Antibody Fv substitutions against an AsnC/Lrp domain protein

The target is a transcription regulator AsnC/Lrp ligand binding domain-containing protein from candidate division MSBL1.

Target sequence: MSKFKFHLQLIGNGVEKMVEAIVLITTAVGMEEEVFDEVRKKPEVQKAVLITGQHDIMAIARADDIEEISKVLMTEVRNIDGVKSTSTSIVLR

Starting Fv, with the heavy and light chains each numbered sequentially: VH: EVQLVQSGAEVKKPGASVKVSCKASGYTFTDYKMHWVRQAPGQGLEWIGGIRPYDGKTIYRRKFQGRVTMTADTSTSTVYMELSSLRSEDTAVYYCARRFGSRFDYWGQGTLVTVSS VL: DVQVTQSPSSLSASVGDRVTITCRSSQSILSELGINFLSWYLHKPGKAPQLLIYEASNRASGVPDRFSGSGSGTDFTLTISSLQPEDFATYYCMQMQYYPPTFGQGTKVEIK

A model of the two together, with the target as the first chain:
Amino acid sequence: MSKFKFHLQLIGNGVEKMVEAIVLITTAVGMEEEVFDEVRKKPEVQKAVLITGQHDIMAIARADDIEEISKVLMTEVRNIDGVKSTSTSIVLR
Amino acid sequence: EVQLVQSGAEVKKPGASVKVSCKASGYTFTDYKMHWVRQAPGQGLEWIGGIRPYDGKTIYRRKFQGRVTMTADTSTSTVYMELSSLRSEDTAVYYCARRFGSRFDYWGQGTLVTVSS
Amino acid sequence: DVQVTQSPSSLSASVGDRVTITCRSSQSILSELGINFLSWYLHKPGKAPQLLIYEASNRASGVPDRFSGSGSGTDFTLTISSLQPEDFATYYCMQMQYYPPTFGQGTKVEIK
Repeated sequence: MSKFKFHLQLIGNGVEKMVEAIVLITTAVGMEEEVFDEVRKKPEVQKAVLITGQHDIMAIARADDIEEISKVLMTEVRNIDGVKSTSTSIVLR
Repeated sequence: EVQLVQSGAEVKKPGASVKVSCKASGYTFTDYKMHWVRQAPGQGLEWIGGIRPYDGKTIYRRKFQGRVTMTADTSTSTVYMELSSLRSEDTAVYYCARRFGSRFDYWGQGTLVTVSS
Repeated sequence: DVQVTQSPSSLSASVGDRVTITCRSSQSILSELGINFLSWYLHKPGKAPQLLIYEASNRASGVPDRFSGSGSGTDFTLTISSLQPEDFATYYCMQMQYYPPTFGQGTKVEIK
């Protein structure tokens, strides 16, 4: 990574307001409570609730940038035993 | 039992640098950001900056930009804060604090840095 | 930077009193999803700060019931329902909706 590119990353350019996301999670049948317990332990997850309908869990995630949200979803949430799918929306306003 | 153990007190002259360490235990080090907060004598708490240990990304308060460097050593679960070009106004107790979401849930015991001529 | 101002700067109270400390932010710290990113800390001389309340009203683990938080947007309150001898300390609010995180100037609570 060039000195200029590295400098921009260290200054945290684009981190004026933290990023919020709504994460909708569908679990395997009977795994809702176990997945809920694991999801709410993630430091990036501000709030989680069990819900009815198409999805089983709604979580609010908060991070310093969009890349952090993507990493948490792809490596932390989707790897929880019992997660079948996730749907993520970045909060604009 | 989450624990943050900081290095010992330092006495420095103006213009010198200081490097304070914060060793973490009792949790997965790379899952949590570490921030630094200081308190000068008779003053309130002041945020300095933070580091994301899994990739080393940092964010610093503007007034410290160019004088502060934070690093993380994942092999020892230790975060370092180095403050250069010290002034008497930098005399303070320096705390590391673990970030959980938008709060600081665990704090180190503090490191007194005294800058005097 | 978002300024956070506490009131009062200091107070004296007796054991058993209800104590109220206010915290005012220069702009709303309520997120688009309805979360107030305001936390309260207790700080005693020679000790590390201790988290009391997060997201304006949630009590941190191990914090006694006598501590409660309320408020939204710009105006927040920490209440100690029955002051105990161990509660003499300086109390700080902090916002982290915006970078940089900022602390109030502190409220020193002294026991009569």

All structures here are computer models, and every effect on binding is predicted from them rather than measured.

Mutant 1. Light Y98A, in CDR-L3, is predicted to boost binding over the starting design. The tyrosine lies against target K17, whereas the alanine only grazes target R62, and light L33 also loses its packing on target E20. These contacts do not explain the gain, though they suggest that the ring is dispensable. This mutant becomes the template, the design on which further substitutions are made and judged.

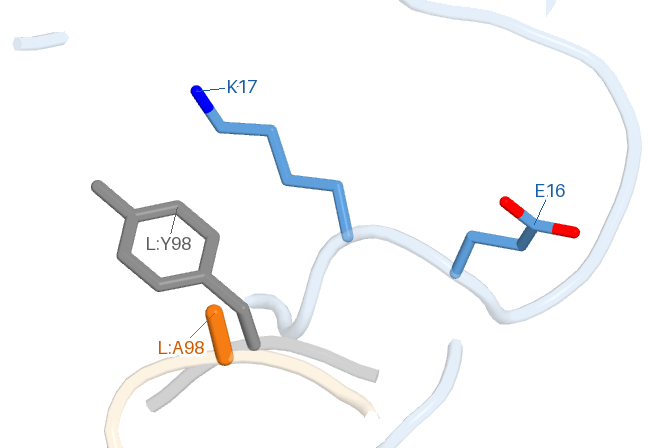
Light Y98A near target E16 and K17, with the old side chain in gray, the new one in orange and target residues in blue. Here and below, any dashes link polar atoms that lie close in one sampled model; the text follows the consensus of the predictions, so the two can differ.

Mutant 2. Light E32D, in CDR-L1, leaves predicted binding about the same. Both acids rest against R93, the target's last residue, so shortening the side chain by a methylene while keeping its charge appears to matter little. The template keeps the glutamate.

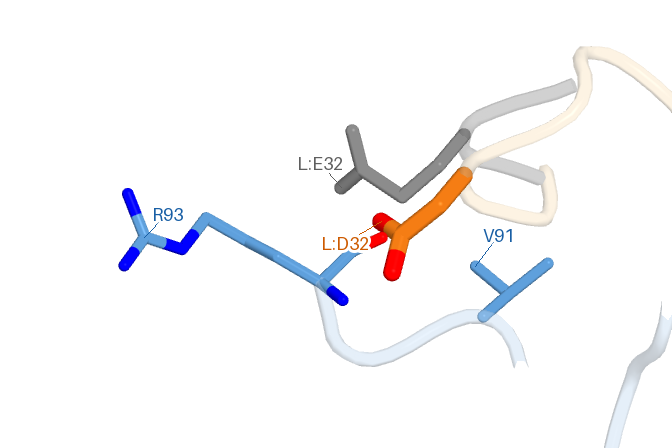
Light E32D beside target V91 and R93.

Mutant 3. With heavy F100Y, in CDR-H3, predicted binding is essentially unchanged. Either ring covers target P43, and the added hydroxyl hydrogen-bonds to the backbone of target K41. Heavy K33 also gains packing on target E68, and heavy R52 a salt bridge to target E67. The new polar contacts may only repay the cost of displacing water. The substitution is not kept.

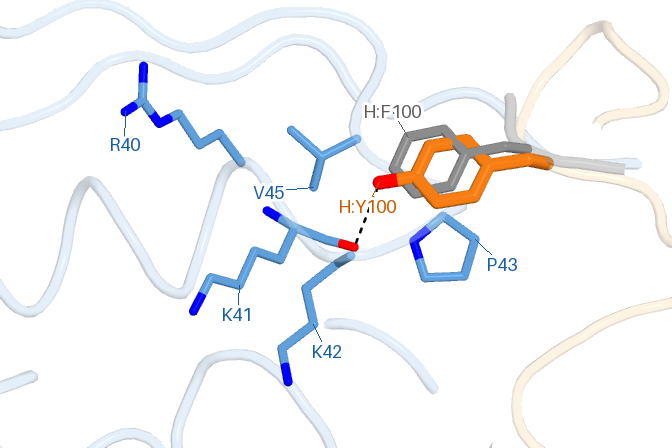
Heavy F100Y with target R40, K41, K42, P43 and V45.

Mutant 4. Light Y99P, in CDR-L3, is predicted to diminish binding. The tyrosine packs against target loop residues M18 and D64 and hydrogen-bonds to D64. Proline meets target E16 instead, and light M96 loses its own contact with target M18. The small proline ring has neither the reach nor a hydrogen-bond donor to replace tyrosine, which probably accounts for the loss. The template stands.

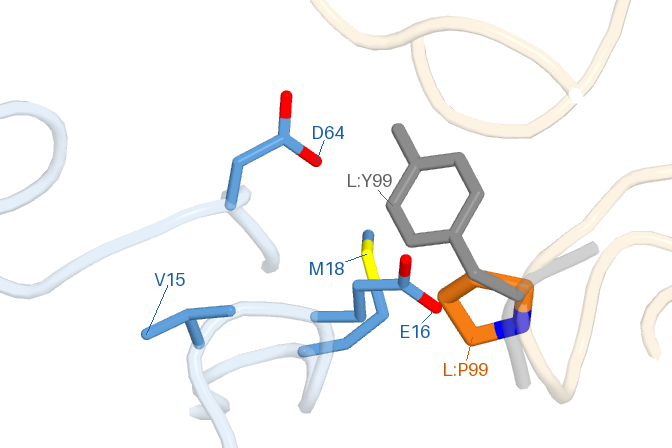
Light Y99P among target V15, E16, M18 and D64.

Mutant 5. Light Y99A, at the same position, is predicted to diminish binding sharply. Alanine also trades the contacts with target M18 and D64 for one with target E16, again suggesting that a short side chain cannot do the tyrosine's work. The contacts do not show why it fares worse than proline. Tyrosine stays.

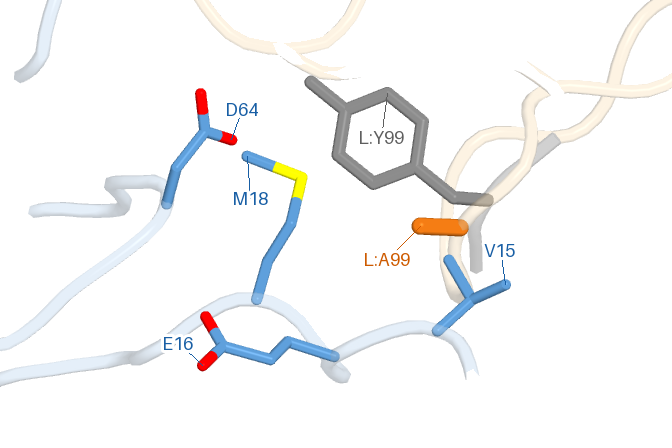
Light Y99A among target V15, E16, M18 and D64.

Mutant 6. Heavy G101K in CDR-H3 and light E32S in CDR-L1 are together predicted to boost binding. The glycine offers only a backbone hydrogen bond to the backbone of target P43. Lysine keeps it, packs along target P43 and Q46, and donates hydrogen bonds to the target backbone at R40, K42 and V45. Here a helix gives way to a loop, and exposed carbonyls plausibly suit an ammonium group. The serine replaces the glutamate's packing on target R93 with a hydrogen bond to that residue's backbone. Elsewhere, light L33 regains target E20, light I35 loses its packing on target I60, and heavy R99 comes near the similarly charged target R62. The gain cannot be assigned to either substitution alone, and both enter the template.

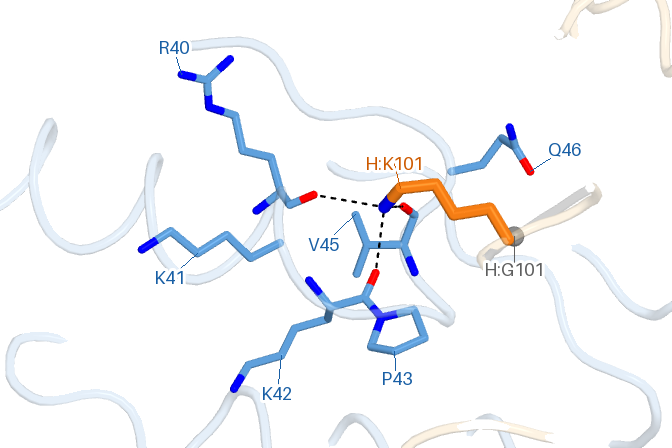
Heavy G101K with target R40, K41, K42, P43, V45 and Q46.

Mutant 7. A boost in binding is predicted for light F37Y, in CDR-L1. The ring still lies on target strand residues Q46 and R62, and the new hydroxyl hydrogen-bonds to target E20. A carboxylate is a good acceptor, and reaching it from a ring that is already seated seems to outweigh the loss of a hydrogen bond between light E55 and target Q46. The substitution is carried forward.

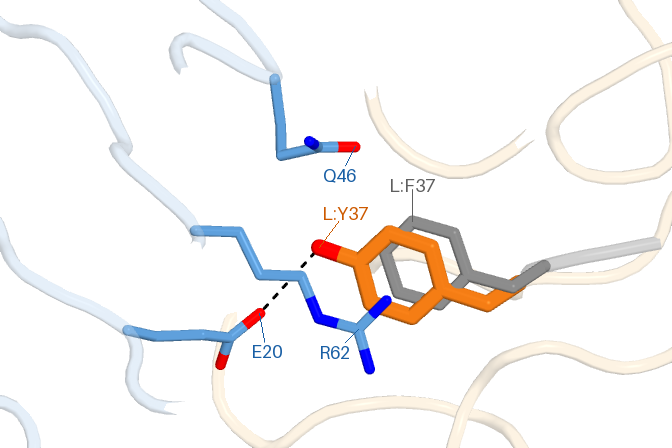
Light F37Y beside target E20, Q46 and R62.

Mutant 8. Light Y99K, in CDR-L3, is predicted to diminish binding relative to the updated template. Lysine preserves the main-chain hydrogen bond with target E16 and packs against target E16 and M18. At target D64, however, the tyrosine's packing and hydrogen bond give way to a bond to the backbone. A positive charge might seem to suit an aspartate, but no salt bridge appears, and the flexible chain probably fills the site less well than the ring. The template is unchanged.

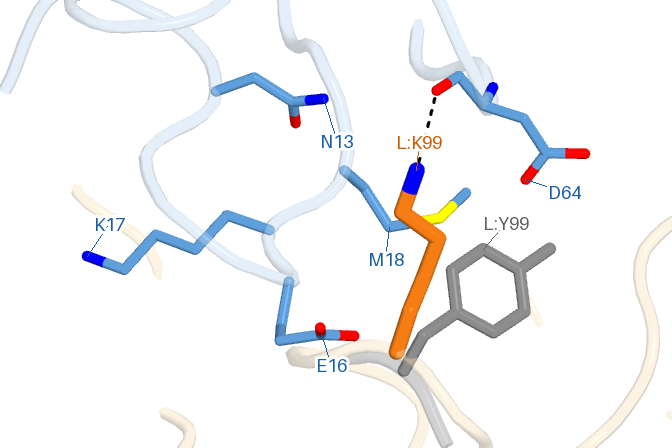
Light Y99K with target N13, E16, K17, M18 and D64.

Mutant 9. For heavy K101R, in CDR-H3, the prediction is diminished binding. Arginine still bonds to the backbone of target R40 and V45 and touches target Q46, but it gives up the hydrogen bonds to target K42 and P43 and the packing on P43 and V45. Target Q46 exchanges its bond with heavy S102 for one with light E55, and heavy K33 gains packing on target D64. Since the charge is conserved, the likely cause is shape, with the broad guanidinium fitting this loop less well than a compact ammonium. Lysine is retained.

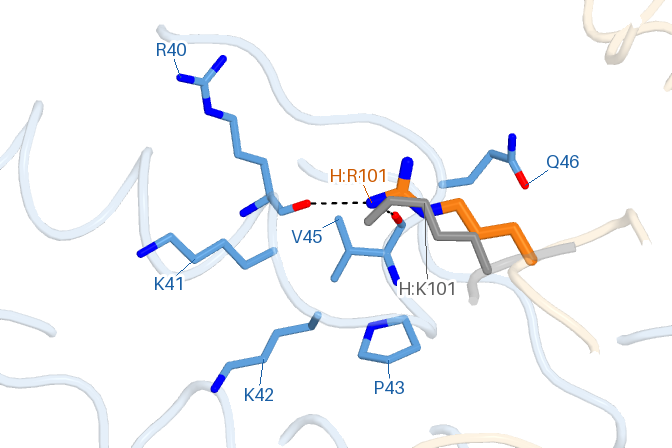
Heavy K101R along the target stretch from R40 to Q46.

Mutant 10. Heavy K33Y in CDR-H1, paired with light Q97Y in CDR-L3, is predicted to diminish binding greatly. The lysine forms salt bridges with target D64 and E68, while its replacement packs on both and hydrogen-bonds to E68. Light Y97 keeps its backbone bond to target R62 and adds packing and a hydrogen bond with target K17. Light S31 gains a bond to target E20, and light I35 settles against target Q46 and I60. Losing a positive charge between acidic residues could outweigh these additions, but neither substitution is tested alone, so the bulkier light Y97 may also be responsible. Both are dropped.

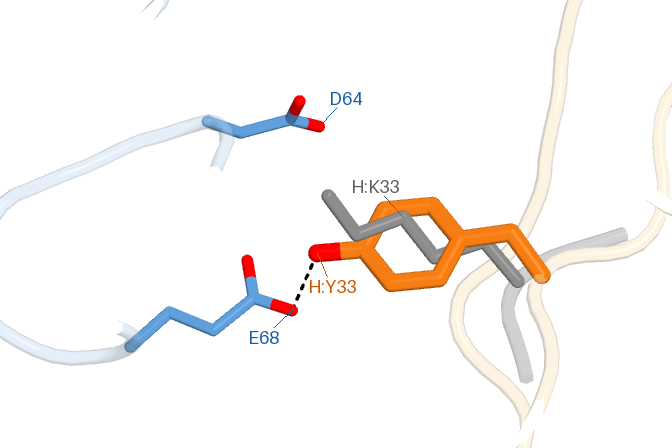
Heavy K33Y with target D64 and E68.

Mutant 11. Light I35L, in CDR-L1, makes no appreciable difference to predicted binding. Isoleucine only brushes target Q46 and I60, whereas leucine packs against I60. This modest hydrophobic contact seems to add little, and the template keeps isoleucine.

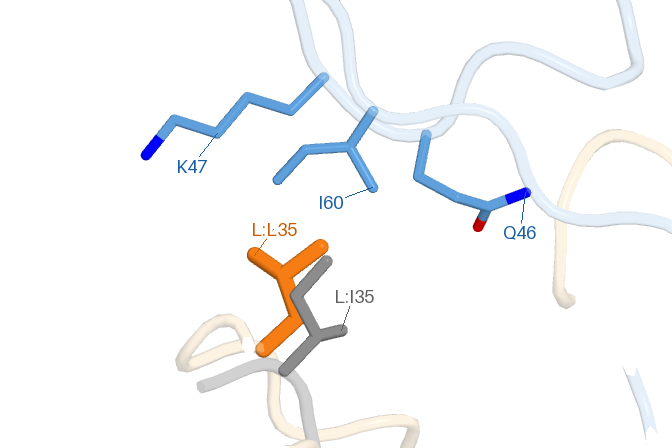
Light I35L near target Q46, K47 and I60.

Mutant 12. Heavy R99E, in CDR-H3, is predicted to leave binding about level. The arginine packs on target M18 and pairs with target D64, but it also sits close to the positive target R62. Glutamate makes no lasting contact with the target. Meanwhile, heavy K33 gains packing on target D64, the heavy K101 backbone bonds to target Q46, and light S31 bonds to target E20. These gains and the relief of repulsion may offset the lost salt bridge. Arginine remains in the template.

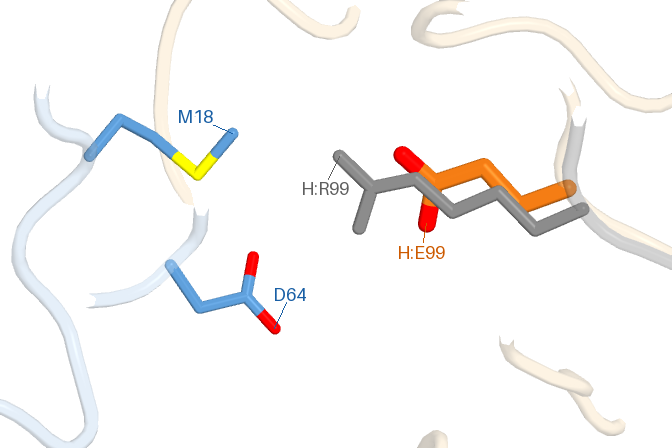
Heavy R99E with target M18 and D64.

Mutant 13. Light L33A, in CDR-L1, is expected to diminish binding. Leucine spans target E20, I22, I60 and V91, a largely hydrophobic patch formed mostly by strands, and alanine reaches only I60. Its neighbors pick up contacts, light S31 with target E20, light S32 with target R93 and light I35 with target I60, but these apparently do not make up for uncovering the patch. Leucine stays.

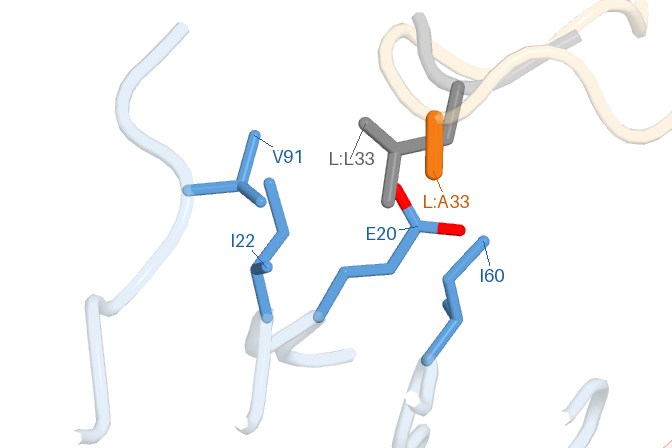
Light L33A with target E20, I22, I60 and V91.

Mutant 14. With light Y99V, in CDR-L3, predicted binding diminishes. Valine makes only glancing contact with target V15, E16 and M18, and both the main-chain bond to target E16 and the hold on target D64 disappear. Like proline, alanine and lysine, it fails to pack against D64, which suggests that the site favors the tyrosine's long, flat side chain. The substitution is discarded.

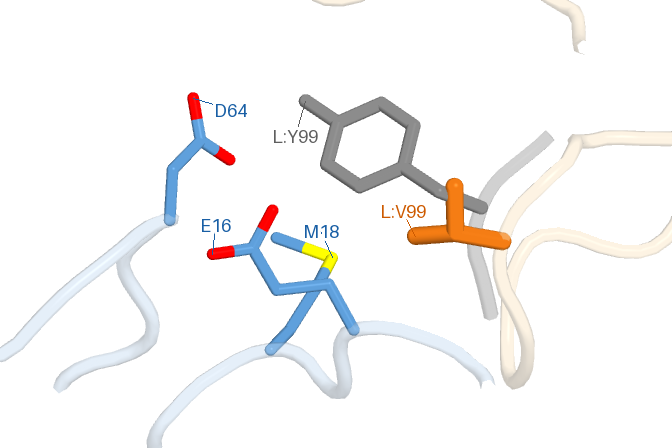
Light Y99V near target E16, M18 and D64.

Mutant 15. Heavy K101N, in CDR-H3, is predicted to diminish binding. Asparagine keeps the main-chain bond with target P43, bonds to the target backbone at P43 and V45, and packs on target Q46. It no longer bonds to target R40 or K42, or packs on P43 and V45. Light I35 gains packing on target Q46 and I60, and light E55 a bond to target Q46, without making good the loss. Taken with the arginine result, this suggests that the loop favors lysine's combination of length and a small charged tip. Lysine is kept.

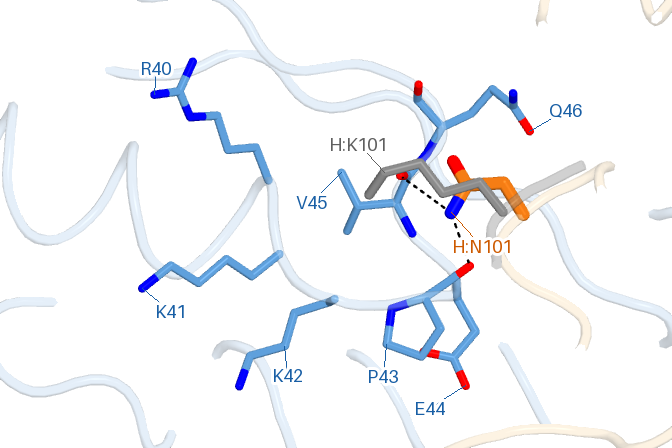
Heavy K101N along the target stretch from R40 to Q46.

The best design is mutant 7, which carries heavy G101K with light E32S, F37Y and Y98A. Together these substitutions are predicted to boost binding greatly over the starting Fv, and the interface is modelled with confidence.

Final sequence: VH: EVQLVQSGAEVKKPGASVKVSCKASGYTFTDYKMHWVRQAPGQGLEWIGGIRPYDGKTIYRRKFQGRVTMTADTSTSTVYMELSSLRSEDTAVYYCARRFKSRFDYWGQGTLVTVSS VL: DVQVTQSPSSLSASVGDRVTITCRSSQSILSSLGINYLSWYLHKPGKAPQLLIYEASNRASGVPDRFSGSGSGTDFTLTISSLQPEDFATYYCMQMQAYPPTFGQGTKVEIK

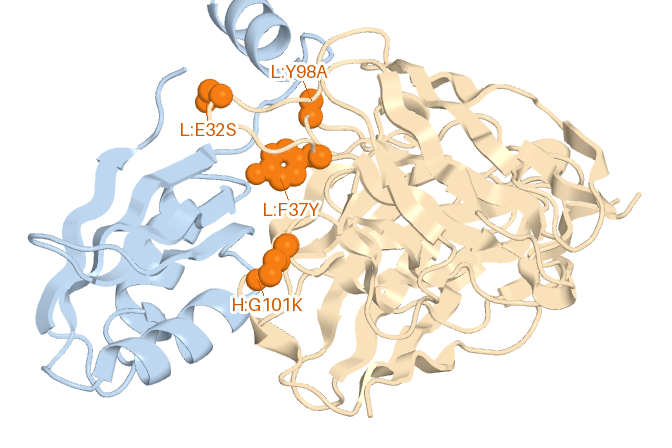
The whole final complex, with the target in pale blue, the binder in pale orange and the side chains that differ from the start as orange spheres.

Against this target, the predictions favor a lysine at heavy 101 to meet the target backbone from R40 to V45, and a tyrosine at light 99 to lie across target M18 and D64. They also favor a leucine-sized hydrophobic residue at light 33 over target I22, I60 and V91, and a tyrosine at light 37 whose hydroxyl reaches target E20. Alanine is preferred to tyrosine at light 98. Serine at light 32 and a lysine at heavy 33, between target D64 and E68, are supported only by paired substitutions.

The changes tried at heavy 99, heavy 100 and light 35 make little predicted difference, even where they add contacts. The predictions argue against shrinking light L33, replacing light Y99 with a short or flexible side chain, exchanging heavy K101 for arginine or asparagine, and placing tyrosines at heavy 33 and light 97 together.